# Mutating a nanobody against an archaeal Alba-like protein

The nanobody covered a face of β-strands, along with the neighbouring N-terminal segment, on the DNA/RNA-binding protein Alba-like domain-containing protein from a Thermoprotei archaeon. This surface mixed small hydrophobic patches with acidic and basic side chains. All structures and binding effects here were computed, and experiments might show otherwise.

Target sequence: MNAEERCVVYVGGKALARYVLALLYKFNVEGCGGVDVVARGAYVYRAVSAVVAFLQLMGRGYAAVDVRIGTVALRSSSDERRVSKISIRVERMDVVP

Starting nanobody: QVQLVESGGGLVQPGGSLRLSCAASGFTVESYNMAWFRQAPGKEREGVSWLKSGSDSTTYVDSVKDRFTISRHNANNTVYLQMNMLKPEDTAIYYCAANNNFTISSEEKLYDYWGQGTQVTVSS

In silico complex, binder last:
Amino acid sequence: MNAEERCVVYVGGKALARYVLALLYKFNVEGCGGVDVVARGAYVYRAVSAVVAFLQLMGRGYAAVDVRIGTVALRSSSDERRVSKISIRVERMDVVP
Amino acid sequence: QVQLVESGGGLVQPGGSLRLSCAASGFTVESYNMAWFRQAPGKEREGVSWLKSGSDSTTYVDSVKDRFTISRHNANNTVYLQMNMLKPEDTAIYYCAANNNFTISSEEKLYDYWGQGTQVTVSS
């Protein structure tokens, strides 16, 4: 429960490599069995890129096992803005028959 | 078209109880992670309680553990926060929040939908 709560990478404006390293850290240091990669708006593309780069780096021990997409409303004092959202579930694959 | 509406806030003496309601429309409360956050005067908004999508799994911040109970009623698409043994430190605006991520989180930026908030005041 507490460890799973920390197993999220929120992708924003930093360099792609930072998010790939964050995924490595979540799996290898924080002991996550799975990680949610979440992004909104312009950063949706970077989130997909970070996951793809991570999978290419790590090989067959990991997979993107599910994806949720949607539109979210971002509220401000004067108006409401809608942006795209993505959540990508990346999991460590155990040896399963 | 998604909306969260909180109700049930008010003024209560220390040791008293309140039940907050969060009525949802535009999605089913069972299929989303549901959370209560609160913001005390002069402080940042903080997570209080979480209910994981598709399960009865509940989580609480330590300061409210054993005093607060989050629950889901699917028939009326509403989430509740039962608050017992209220203390002055519980005085805050309480917000209902939701996301459809795979896991719950204490980080407010990961929540997509928010209610307007309901004031809870605990004064001696």

Positions are numbered sequentially along each chain, without an antibody numbering scheme. The binder's CDR3 loop made nearly all the starting contacts, and mutations lay in that loop unless noted. Each variant was built on, and compared with, the best design so far, called the baseline.

## L to S at position 110

Following L to S at position 110, the target was predicted to be bound worse than by the baseline. The leucine had rested on target V8, Y10 and V38, whereas the variant could not be placed reliably. Small, polar serine probably left that hydrophobic patch uncovered.

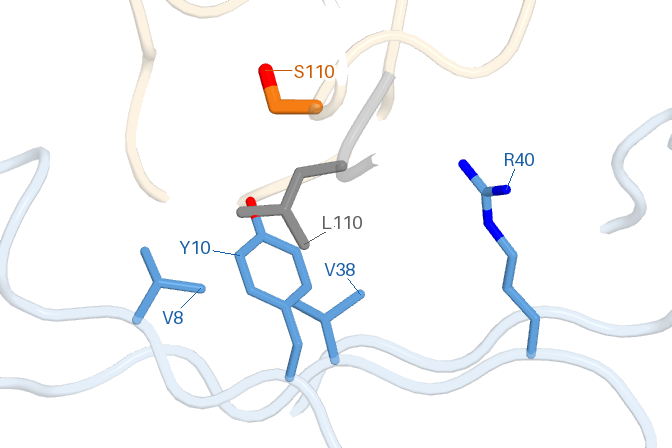
L to S at position 110 near target V8, Y10, V38 and R40, with the old side chain gray, the new one orange and target residues blue. The close-ups each come from a single predicted structure, whose polar contacts are dashed; the discussion ignores those that don't recur across predictions.

## S to R at position 105

Bearing S to R at position 105, the binder was expected to bind less strongly. The serine had only grazed target E5. Arginine might in principle have paired with that glutamate, but no dependable complex emerged, perhaps because the side chain was too large.

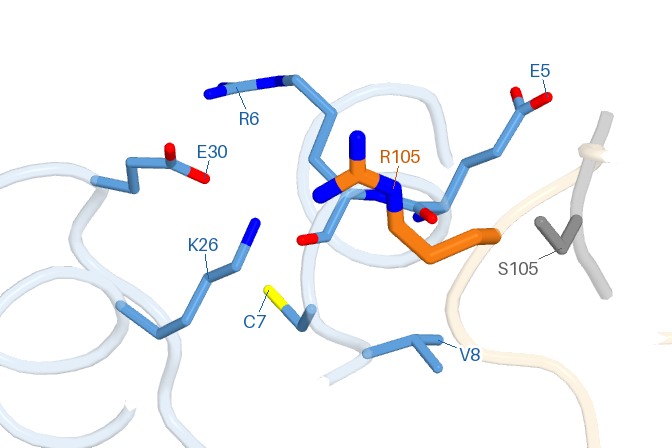
S to R at position 105, overlaid on the earlier pose near target E5, R6, K26 and E30.

## N to D at position 99

Changing N to D at position 99 greatly helped predicted binding. Both residues made only marginal contact with target K85, though aspartate's negative charge plausibly suited the lysine.

Nearby, binder D112 gained a backbone-to-backbone hydrogen bond with target A73, while binder Y113 packed against A73 and added a hydrogen bond to target T71. Binder D112 lost its salt bridge to target R40, and binder T103 its packing on target D36. The benefit may therefore have come partly from reseating the loop. This variant became the baseline.

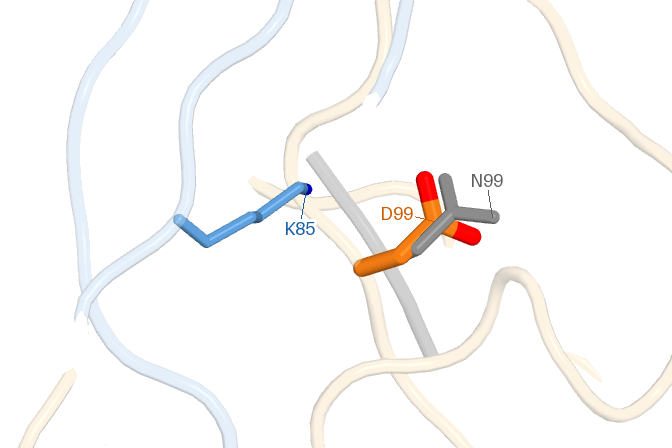
N to D at position 99 beside target K85.

## I to L at position 104 and K to R at position 109

By the model's reckoning, the variant with I to L at position 104 and K to R at position 109 was a stronger binder than the baseline. Leucine brushed target M1 as well as E5. Arginine, like lysine, packed on target Y10 and made a backbone hydrogen bond to target R40.

The clearer gains lay elsewhere: binder N101 hydrogen-bonded to target S87, and binder T59 and T103 packed on target M1 and E4, respectively. Neither mutation could be credited alone, and both were carried forward.

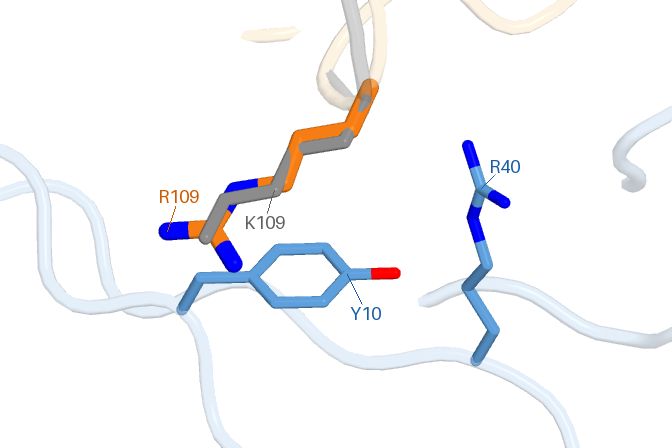
K to R at position 109 with target Y10 and R40.

## F to Y at position 102 and Y to R at position 111

After F to Y at position 102 and Y to R at position 111, modelled binding was far worse. The phenylalanine had nestled among target D36, D66, V67, R68, S87, I88 and R89, while the tyrosine had lightly touched target R40 and V72. The variant had no reliable placement. An added hydroxyl may have crowded the first site, or arginine may have been repelled by R40.

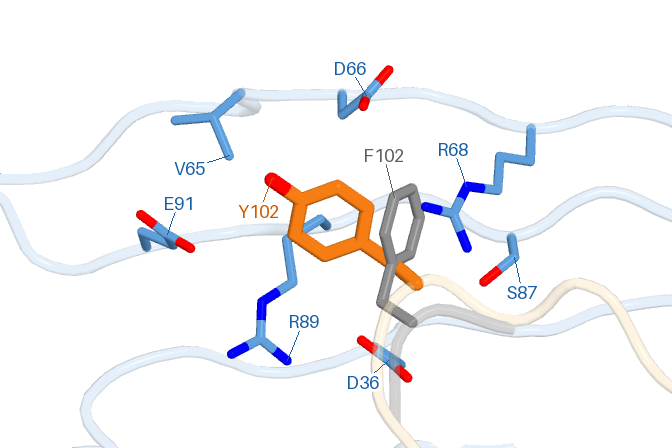
F to Y at position 102, overlaid on the earlier pose near target D36, D66, R68, S87 and R89.

## T to I at position 59 and L to W at position 110

With T to I at position 59, in CDR2, and L to W at position 110, the binder was predicted to bind much less strongly. Isoleucine only skimmed target M1 and N2, where threonine had packed on M1. Tryptophan still covered target V8, Y10 and V38 and also reached D36. However, binder N100 and F102 lost hydrogen bonds to target I69 and D36, respectively, suggesting that the larger ring displaced the loop.

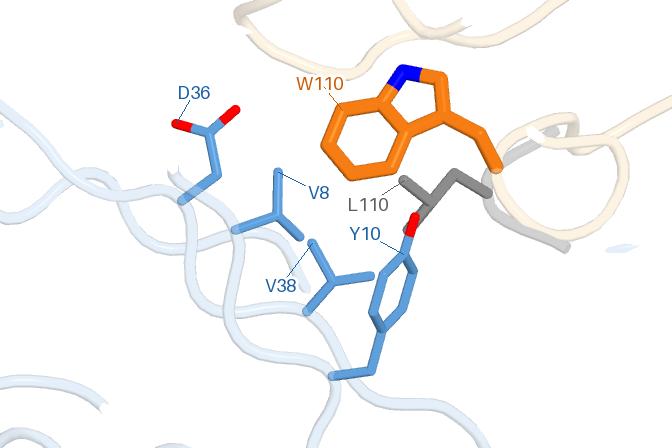
L to W at position 110 with target V8, Y10, D36 and V38.

## L to T at position 104

The change of L to T at position 104 severely hurt computed binding and left the complex uncertain. Leucine's faint contacts with target M1 and E5 did not explain so large an effect. Its hydrophobic bulk may have supported the loop's own shape.

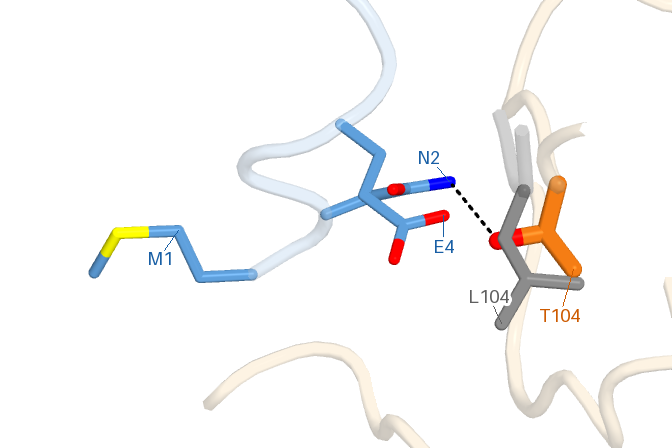
L to T at position 104 near target M1, N2 and E4.

## F to A at position 102

In the model, the variant with F to A at position 102 was a far weaker binder, with no trustworthy pose. A methyl group presumably could not fill the space between target D36, R68, S87 and R89. Although these residues are polar, their carbon portions could cradle a hydrophobic ring.

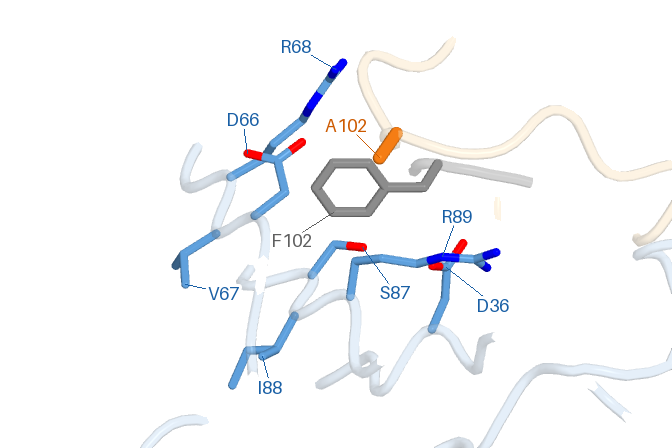
F to A at position 102 among target D36, R68, S87 and R89.

## S to T at position 105 and Y to L at position 113

Following S to T at position 105 and Y to L at position 113, the target was expected to be bound better. Threonine kept serine's light contact with target M1 and E5. Leucine packed on target A73, as tyrosine had, but gave up the hydrogen bonds to target T71.

Binder framework residues Q1 and V2 now packed on target R82 and T71, respectively. The smaller leucine may have let them approach, although the mutations were not tested separately. Both entered the baseline.

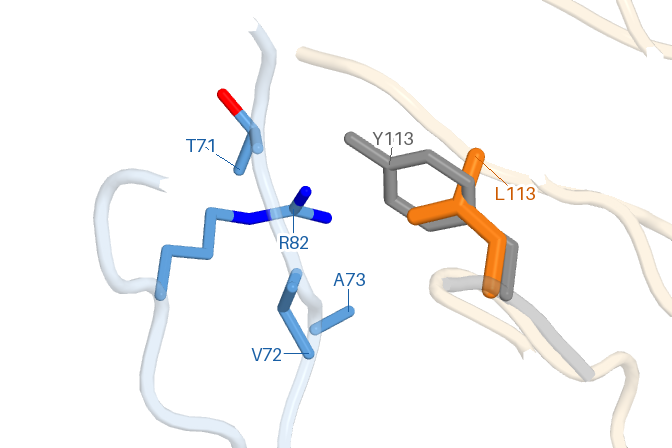
Y to L at position 113 with target T71, V72, A73 and R82.

## L to Q at position 110 and D to R at position 112

Bearing L to Q at position 110 and D to R at position 112, the binder had much lower predicted affinity and no credible placement. Either mutation could have been responsible. Glutamine offered a polar amide to the hydrophobic patch around target V8, and arginine reversed the charge that had paired with target K85.

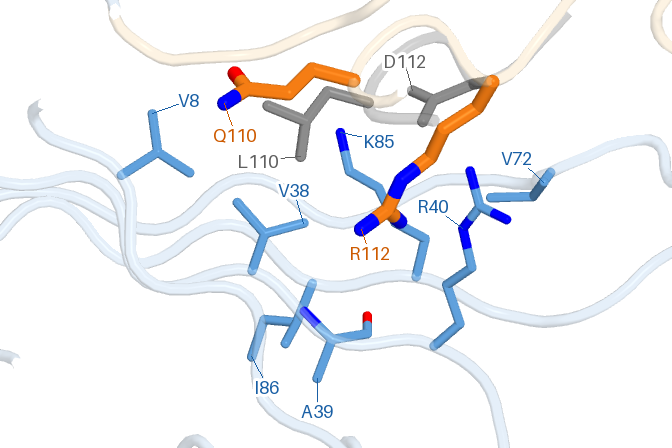
L to Q at position 110 and D to R at position 112, overlaid on the earlier pose near target V8, V38, R40 and K85.

## F to R at position 102 and L to M at position 113

Together, F to R at position 102 and L to M at position 113 hurt modelled binding greatly. Arginine formed a salt bridge with target E91, but lost most of the ring's packing and brought positive charge close to target R68 and R89. Binder N100 and N101 each lost a contact with R68, and methionine sat only loosely against target A73. The new salt bridge apparently could not offset these losses.

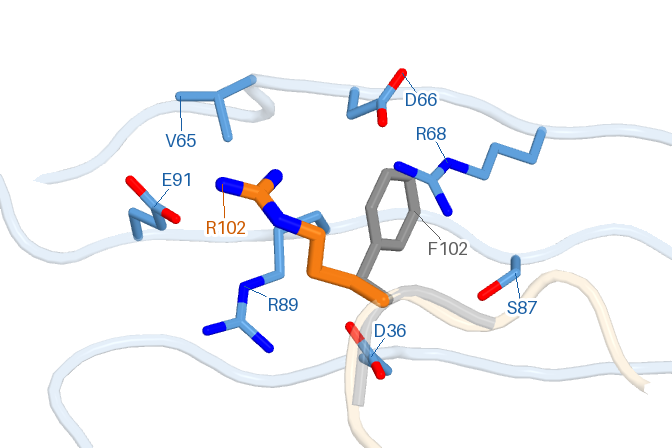
F to R at position 102 with target D36, R68, R89 and E91.

## W to F at position 50 and S to Y at position 106

By the model's estimate, the variant with W to F at position 50, in CDR2, and S to Y at position 106 was a much weaker binder. Tryptophan had lain against target M1, and serine had hydrogen-bonded to target E5 through both backbone and side chain. The variant's pose was unresolved, possibly because both holds on the target's N-terminus were disturbed.

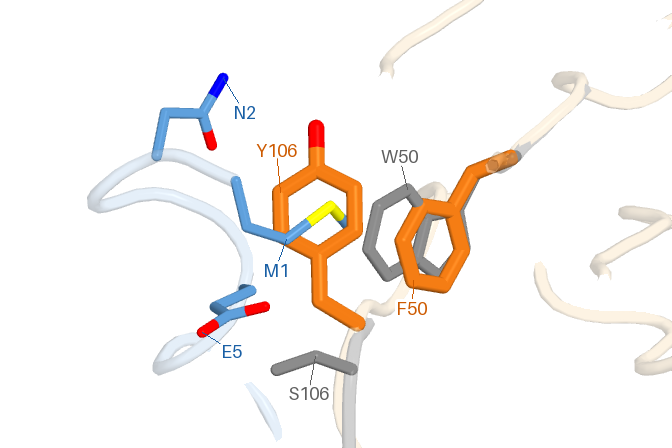
W to F at position 50 and S to Y at position 106, overlaid on the earlier pose near target M1, N2 and E5.

## S to A at position 53 and T to A at position 103

After S to A at position 53, in CDR2, and T to A at position 103, predicted binding was far worse. Position 53 lost only a glancing contact with target R68. Position 103 kept its backbone bond to target D36, but lost packing on target E4 and E5 and side-chain hydrogen bonds to target D36 and R89. Binder N101 also released target S87. Removing the threonine seemed the likelier cause.

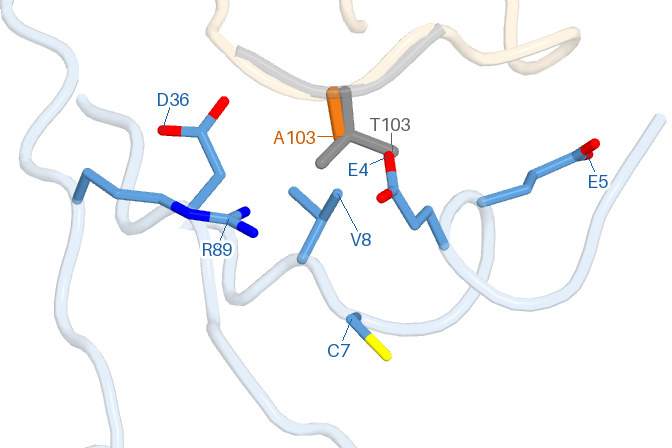
T to A at position 103 with target E4, E5, D36 and R89.

## F to K at position 102

With F to K at position 102, the binder was expected to bind less strongly. The backbone bond to target D36 survived, but only target R89 remained as a packing partner. Lysine's charge lay near target R68, which lost its hydrogen bond to the backbone of binder N101. Poor filling and repulsion probably both contributed.

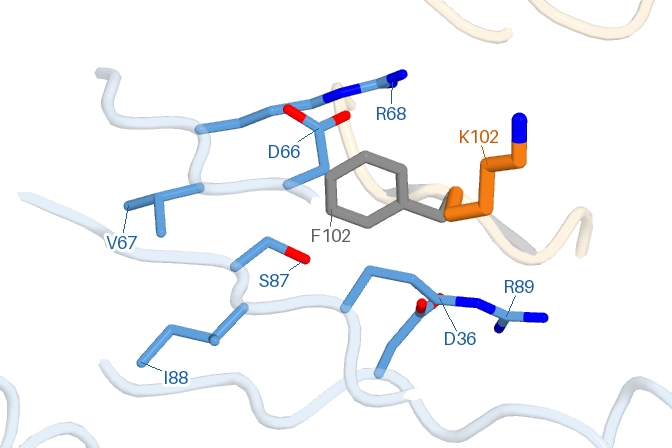
F to K at position 102 among target D36, R68, S87 and R89.

## S to Y at position 106 and R to V at position 109

Combining S to Y at position 106 with R to V at position 109 badly hurt computed binding. Tyrosine traded serine's side-chain hydrogen bond to target E5 for packing, and valine lost both the contact with target Y10 and the backbone bond to target R40.

The binder seemed to shift: its K52 and D112 gained salt bridges to target E4 and R40, respectively, but its Q1, V2 and W50 lost their packing, and its E107 approached the like-charged target E5.

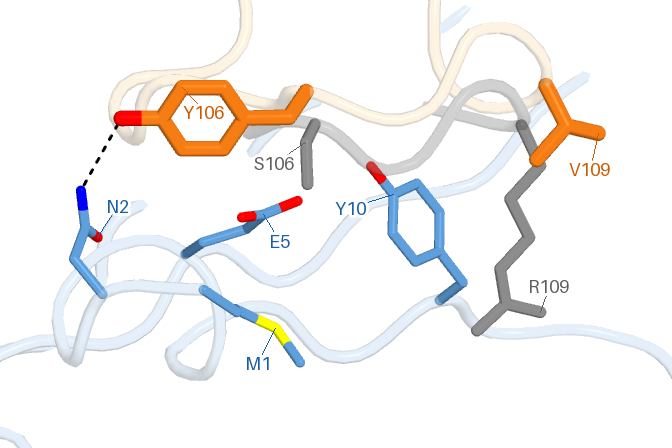
S to Y at position 106 and R to V at position 109 near target M1, E5 and Y10.

## R to Q at position 109 and Y to W at position 111

As modelled, the variant with R to Q at position 109 and Y to W at position 111 was a far weaker binder. Glutamine kept the backbone bond to target R40 but no longer packed on target Y10, while tryptophan lost the tyrosine's backbone bond to R40. Binder N101, F102 and T103 each lost a hydrogen bond too, suggesting that the disturbance spread along the loop.

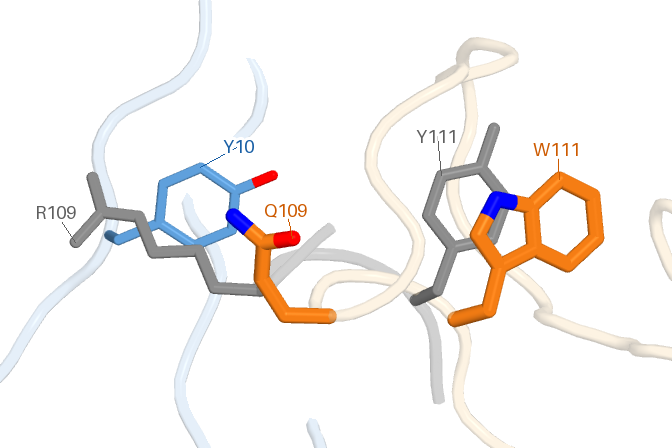
R to Q at position 109 and Y to W at position 111 near target Y10.

## T to W at position 103 and D to E at position 112

Following T to W at position 103 and D to E at position 112, the target was predicted to be bound far worse, and the pose was undetermined. Tryptophan was probably too bulky to reproduce threonine's bonds to target D36 and R89, while glutamate lengthened the side chain that had paired with target K85.

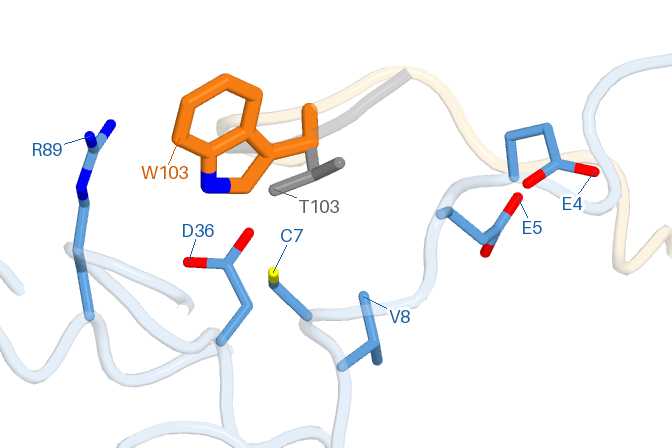
T to W at position 103 near target E4, E5, D36 and R89.

## D to E at position 112

Bearing only D to E at position 112, the binder again had much weaker predicted binding and no reliable pose. This mutation alone could therefore account for the previous result. Aspartate had packed on target V72, bonded backbone to backbone with target A73 and formed a salt bridge with target K85. Since the charge was unchanged, one extra methylene apparently spoiled the fit.

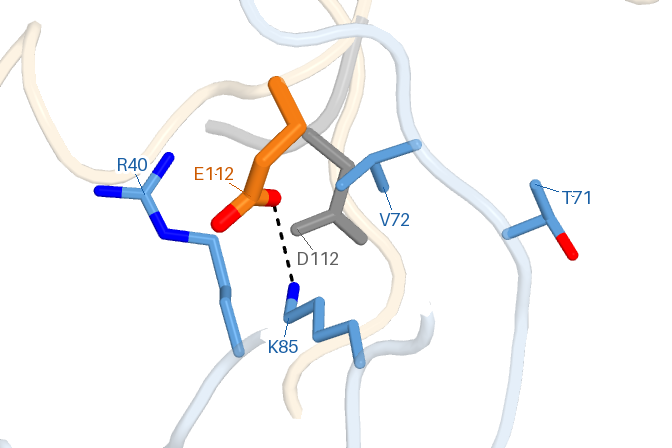
D to E at position 112 near target R40, T71, V72 and K85.

## T to N at position 59 and S to N at position 106

The pairing of T to N at position 59, in CDR2, with S to N at position 106 hurt predicted binding. Position 59 lost its slight contact with target M1. Position 106 packed on M1 instead of hydrogen-bonding to target E5. Binder R109 and L110 also lost packing on target Y10 and V38, respectively, perhaps because that stretch of loop was no longer tethered.

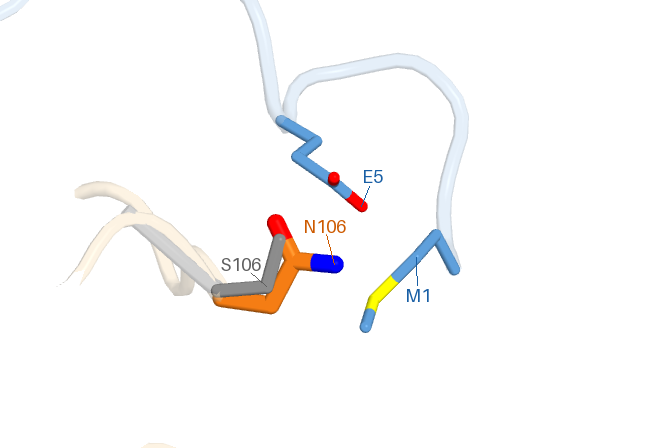
S to N at position 106 with target M1 and E5.

## The resulting design

The best design carried N to D at position 99, I to L at position 104, S to T at position 105, K to R at position 109 and Y to L at position 113. It was predicted to bind far better than the starting nanobody, with a confidently modelled interface.

Final nanobody: QVQLVESGGGLVQPGGSLRLSCAASGFTVESYNMAWFRQAPGKEREGVSWLKSGSDSTTYVDSVKDRFTISRHNANNTVYLQMNMLKPEDTAIYYCAADNNFTLTSEERLYDLWGQGTQVTVSS

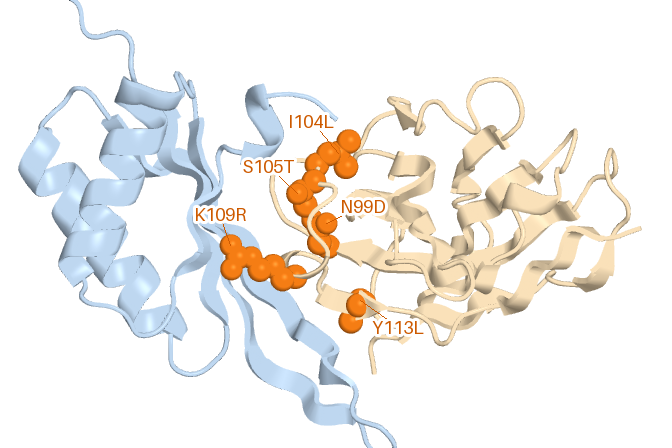
The whole final complex, with the target pale blue, the binder pale orange and side chains that differ from the start shown as orange spheres.

## What this target wants from a binder

The predictions favored three CDR3 anchors: phenylalanine at 102 between target D36, R68, S87 and R89; leucine at 110 on target V8, Y10 and V38; and a short acidic side chain at 112 against target K85. Around them, compact polar residues supplied hydrogen bonds: binder N100 and N101 to target R68 and K85, binder T103 to target D36 and R89, and binder S106 to target E5.

The modelled gains came from modest changes beside these anchors, most clearly aspartate at 99 near target K85. The other retained mutations, supported only as pairs, gave leucines at 104 and 113, threonine at 105 and a long basic side chain at 109 against target Y10.

The predictions argued against alanine or positive charge at 102, serine at 110, threonine at 104, arginine at 105 and even glutamate at 112. Paired mutations also cautioned against larger side chains at 106 and 110. New salt bridges did not rescue variants that gave up the loop's packing and hydrogen bonds.